User: The target is the terminase small subunit: MPGLAEPMEQPVFRALLNDVATSAAREVLKPICAAYENLKYECHNSTNPGIRAGLALALARLAPLIFESEEDVIEQ

The starting minibinder is: NDDPGDSLAVKILKRSVRRLVAIKKRLKEALKGDKADGDKDDAKKVKAIVDFTDTAEKGTKKLLKAVKNSPPSVAVSVYKDHRKEIAKAEAALN

All structures and binding effects here are predictions, so experiments might show something different.

The first trial is L20F+R26M. Binder L20 rests on target V28, and R26 lies against the target's like-charged R61. What happens?

Reply: A far weaker binder is expected, so the start remains the parent. F20 adds target I32 and M26 adds target L65, but binder S16 and T53 lose contacts. The bulky ring may push the helices off the target, though neither substitution is tested alone.

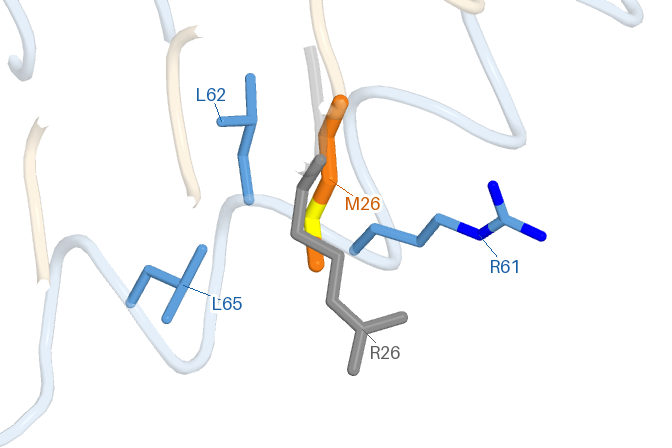
R26M, with the old side chain gray, the new one orange, and target R61, L62 and L65 blue. Here and below, any dashes link polar atoms that lie close in one sampled model; the text follows the consensus of the predictions, so the two can differ.

User: And R26L+A75T? R26 meets target R61, while A75 grazes target L17.

Reply: Predicted binding is about unchanged. L26 covers target R61, L62 and L65. T75 settles on target L17 as binder P72 leaves it, perhaps an even trade.

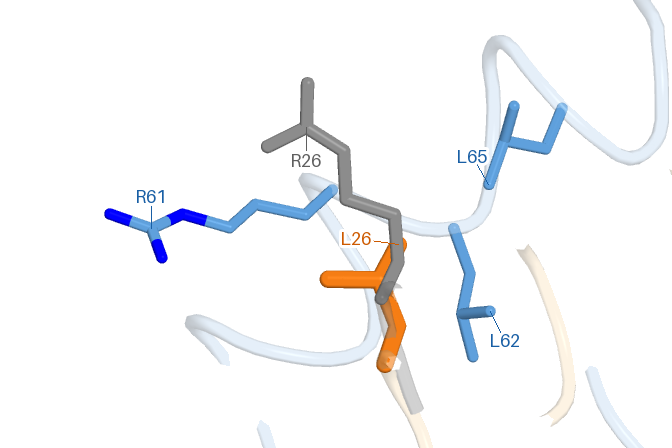
R26L beside target R61, L62 and L65.

User: What about D34Y+V76G+R83Q? D34 skims target G54 and L55, V76 touches target L16, and R83 forms a salt bridge with target E27.

Reply: This is expected to match the parent. Y34 leans on target L55, G76 has no steady contact, and Q83 hydrogen-bonds to target E27. The new packing may offset the losses.

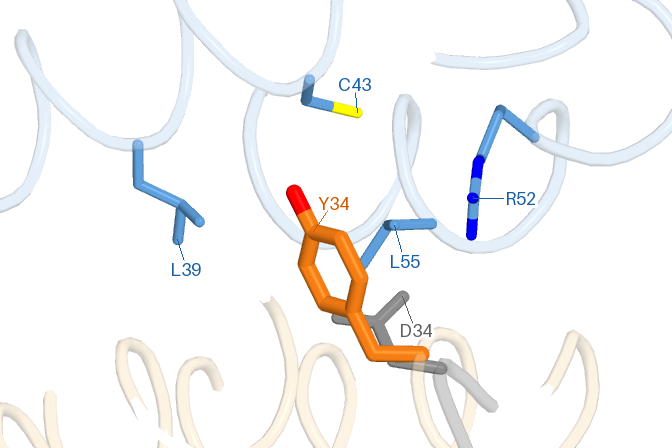
D34Y near target L39 and L55, with the old binder overlaid on the new pose.

User: F52Y+R83E changes the ring against target P31 and I32, and that same salt bridge. How does it fare?

Reply: No real change in binding is expected. Y52 adds a hydrogen bond to the backbone of target V28, possibly compensating for repulsion between E83 and target E27.

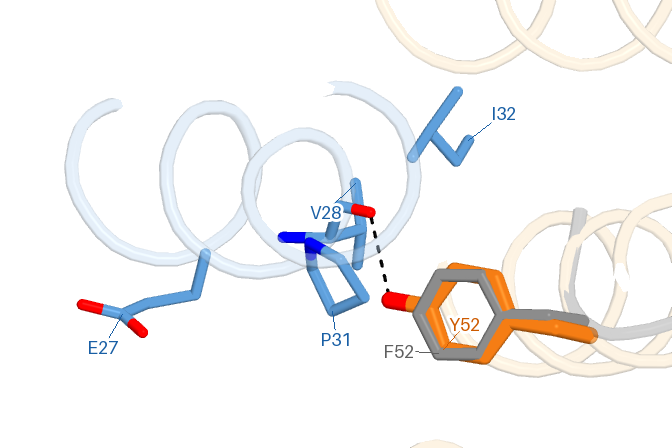
F52Y with target V28, P31 and I32.

User: In A22H+L27S+L63F, the old residues touch target L65, L62 and V20, respectively. What follows?

Reply: It is expected to be a weaker binder. H22 keeps target L65 and F63 adds target A24, but S27 hardly reaches target L62. Losing leucine's hydrophobic packing is a plausible cause, although the substitutions are not separated.

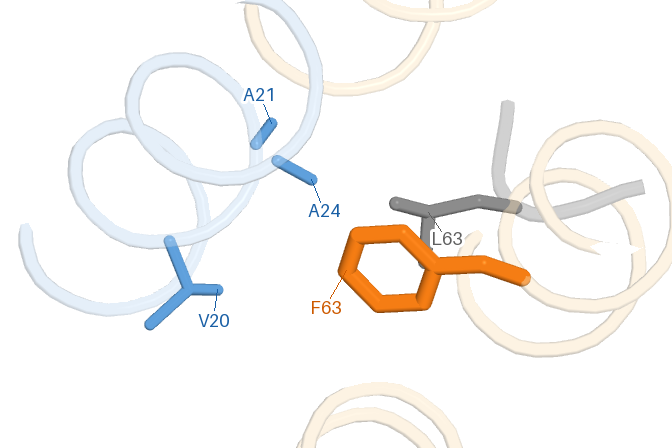
L63F near target V20, A21 and A24.

User: How about R18K+P71I? Binder R18 only brushes target V73, and P71 has no stable contact.

Reply: Expected binding stays level. Neither new side chain holds a target contact, which probably explains why.

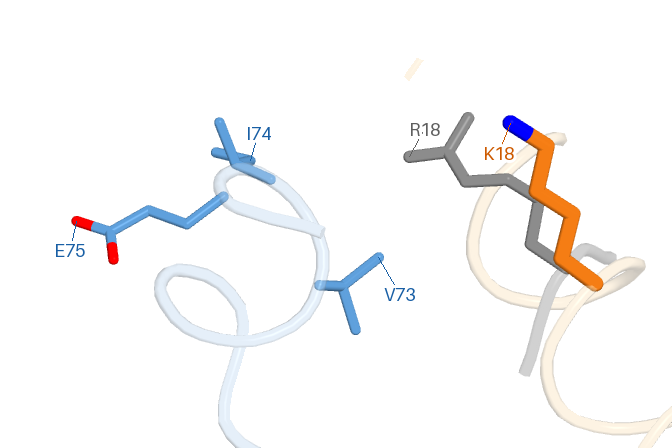
R18K with target V73, I74 and E75.

User: And L8E+T53I, where L8 sits on target N18 and T53 on target I32?

Reply: The prediction is a binder of similar strength. Both replacements keep those partners, suggesting that these positions accept polar and nonpolar side chains.

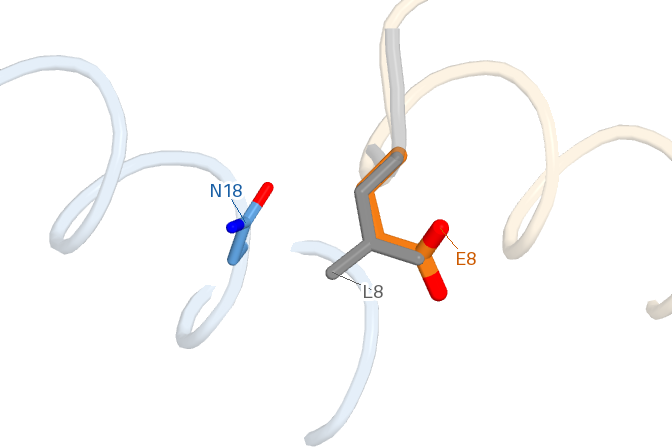
L8E beside target N18.

User: L8H+L13M alters the residues against target N18 and A21. What is the result?

Reply: Neither a stronger nor a weaker binder is expected. H8 stays on target N18, and the flexible M13 spans target A21 and A24, apparently adding little.

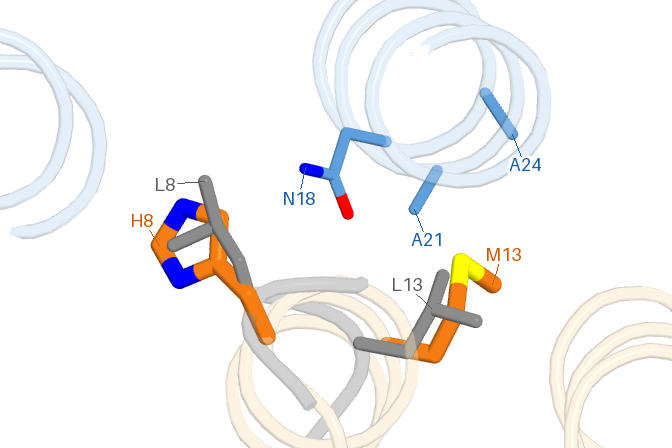
L8H+L13M with target N18, A21 and A24.

User: What of I12V+D34V+D37Q? I12 contacts target A21, while the aspartates graze target G54 and L55, and G50, respectively.

Reply: This is expected to be a stronger binder, and it becomes the parent. V12 touches target A21 and T22, and binder V46 gains target L39. V34 only brushes target L55, as Q37 does target G50 and I51. The smaller valine may fit better at 12, or shedding two charges beside a hydrophobic patch may help; the trial cannot tell which.

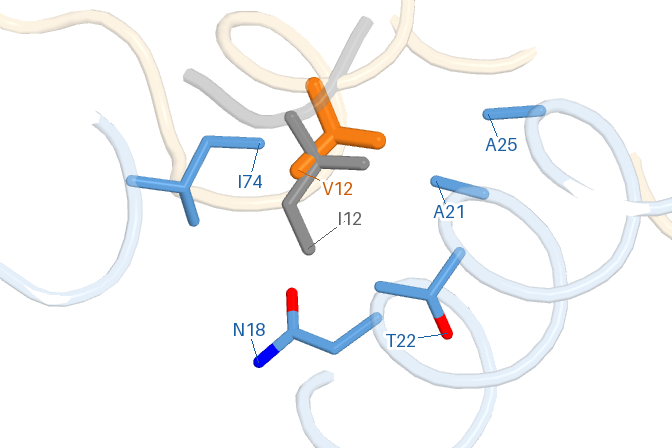
I12V near target A21, T22 and A25.

User: In this parent, R15 lies along target E70, V73 and I74, and A22 on target L65. What does R15K+A22Q do?

Reply: It leaves predicted binding much the same. K15 just reaches target E68, and Q22 retains target L65. The contacts of binder R15 seem dispensable.

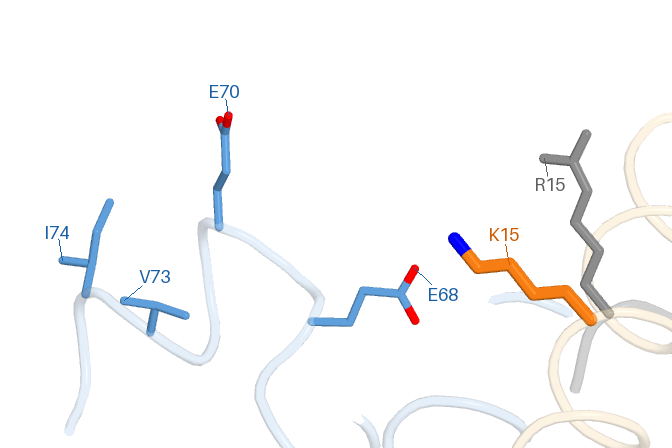
R15K with target E68, E70, V73 and I74.

User: And L8Y+A9V+Y79N? L8 touches target N18, while A9 touches target L17 and makes a backbone hydrogen bond to N18. Y79 covers target V20 and A24 and hydrogen-bonds to target E27.

Reply: The expectation is a much weaker binder. Y8 and V9 let go of target N18, N79 merely skims target S23, and binder R83 loses its salt bridge. Asparagine probably cannot replace tyrosine's reach and broad surface, though the other substitutions may share the blame.

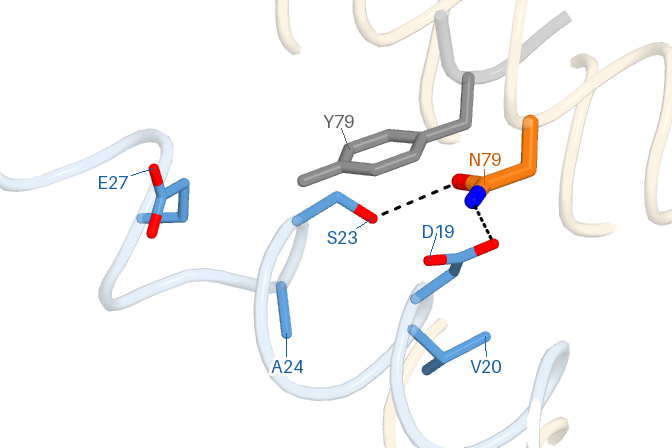
Y79N with target V20, S23, A24 and E27.

User: R15I+V46S replaces the arginine along target E70, V73 and I74, and the valine on target L39. How does it compare?

Reply: It is expected to bind about as well as the parent. I15 keeps only target I74, and S46 scarcely meets target L39. Added packing by binder I23 and R26 may compensate.

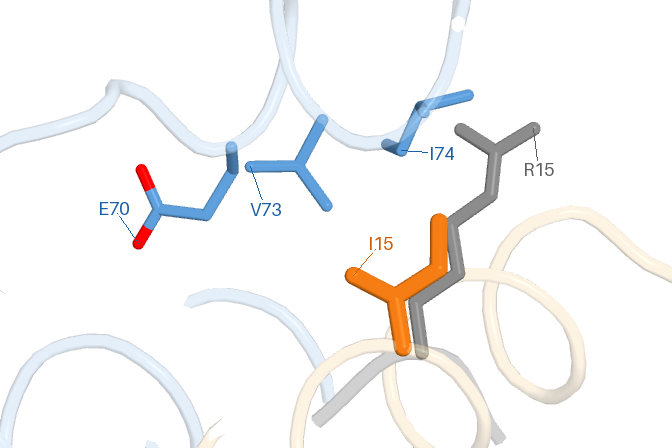
R15I near target E70, V73 and I74.

User: What about R26I+F52D? In the parent, R26 rests on target L62 and L65, and F52 on target P31 and I32.

Reply: A stronger binder is expected, making this the new parent. I26 nestles against target A58, R61 and L62, binder I23 gains target I32 and L62, and binder E29 pairs with target R61. D52 has no steady contact. A branched hydrophobe may suit this patch better than a positive charge, but leucine there brought no clear gain, and F52D could contribute in ways the contacts do not show.

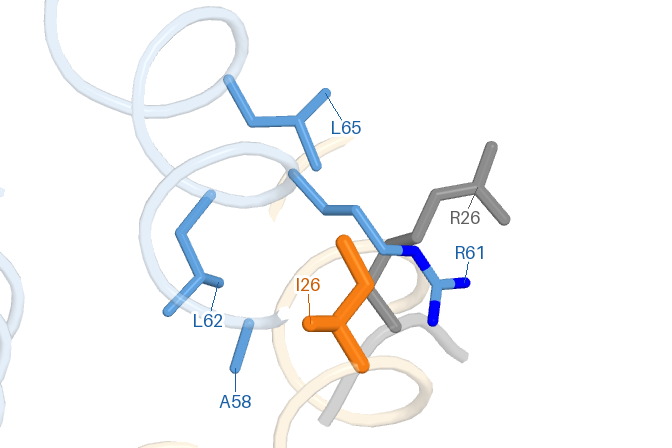
R26I with target A58, R61, L62 and L65.

User: Consider D42K+V46M+I86R. Binder D42 sits near the target's like-charged E42, V46 grazes target L39, and I86 touches target E27, V28 and P31.

Reply: Expected strength hardly moves, so the parent stays. K42 forms a salt bridge with target E42, M46 contacts target L39 and L55, and R86 keeps target V28 and P31. Contacts lost by binder E90 and L93 may cancel the gains.

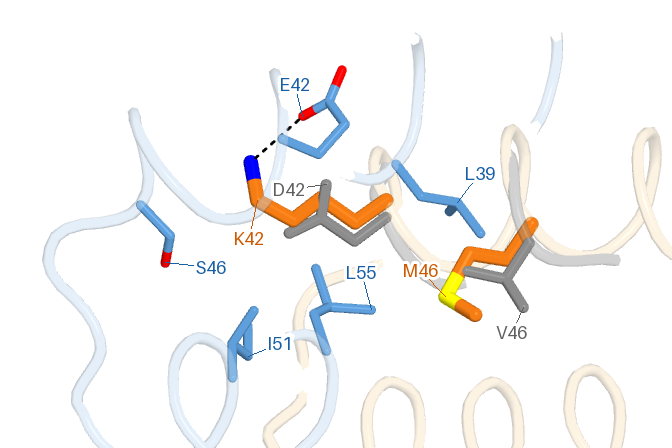
D42K+V46M near target L39, E42 and L55.

User: And R19Y+I23F+I26D? R19 lies on target L29 and L65, hydrogen-bonding to the latter's backbone. I23 touches target I32, L62 and L65, and I26 target A58, R61 and L62.

Reply: This variant is expected to be a far weaker binder. Its placement is too uncertain to assign contacts. Two bulky rings and a charge plausibly disrupt a closely packed, largely hydrophobic patch.

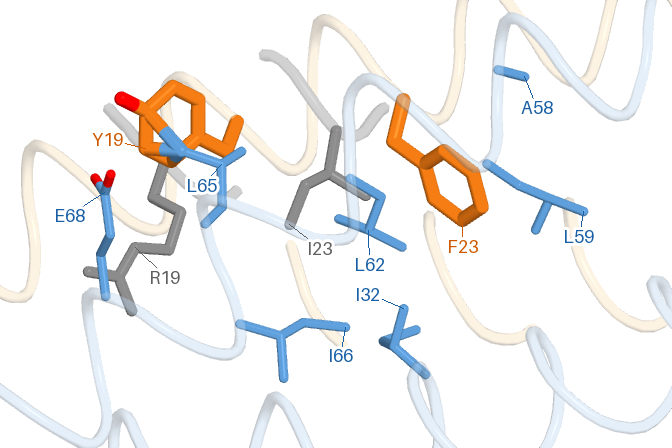
R19Y+I23F with target I32, L62 and L65.

User: What about V12I+R19W? V12 contacts target A21 and T22, and R19 holds target L29 and L65.

Reply: A much weaker binder is expected, with no reliable bound arrangement. Since the starting design accommodates I12, suspicion falls on W19, which lacks arginine's flexibility and may be unable to make its hydrogen bond to the target backbone.

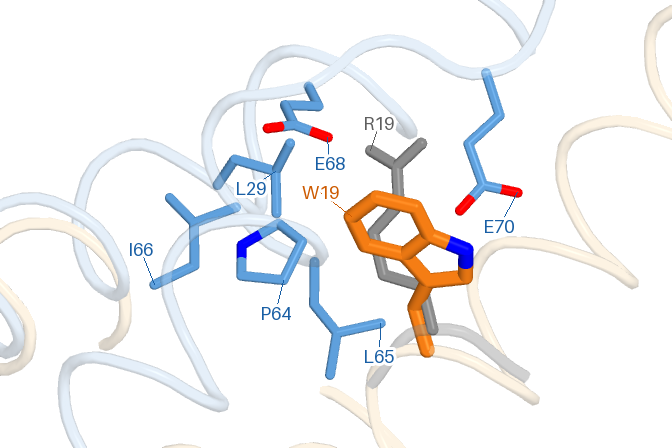
R19W overlaid on the parent's pose, near target L29, L65 and E68.

User: Which design is best overall, and what does this target want?

Reply: The best carries I12V+R26I+D34V+D37Q+F52D and is expected to be a far stronger binder than the start, with a confidently predicted interface: NDDPGDSLAVKVLKRSVRRLVAIKKILKEALKGVKAQGDKDDAKKVKAIVDDTDTAEKGTKKLLKAVKNSPPSVAVSVYKDHRKEIAKAEAALN

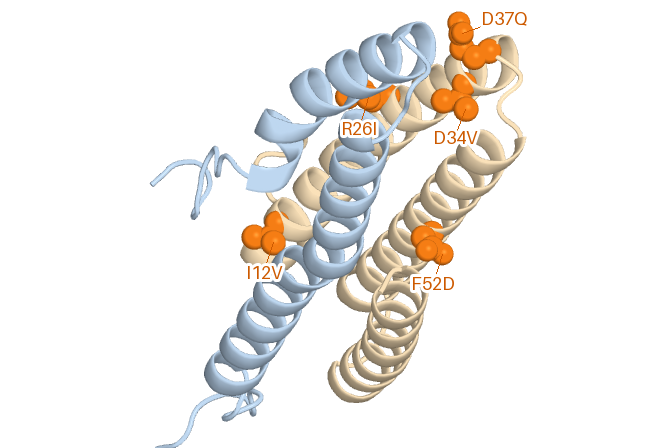
The final complex, with the target pale blue, the binder pale orange, and side chains that differ from the start as orange spheres.

The predictions favor aliphatic side chains at binder 23, 26 and 27 around target L62, flanked by binder R19 reaching the backbone of target L65 and binder E29 pairing with target R61. Along the target helix from L17 to V28, they favor binder A9, V12 and L20, plus Y79 for both packing and hydrogen bonding. Uncharged residues appear preferable at binder 34 and 37, while 15, 18 and 83 tolerate change.

They disfavor aromatic rings at binder 19, 20 and 23, a negative charge at 26, and short polar residues at 27 and 79. Because the substitutions come in groups, each of these preferences remains an inference.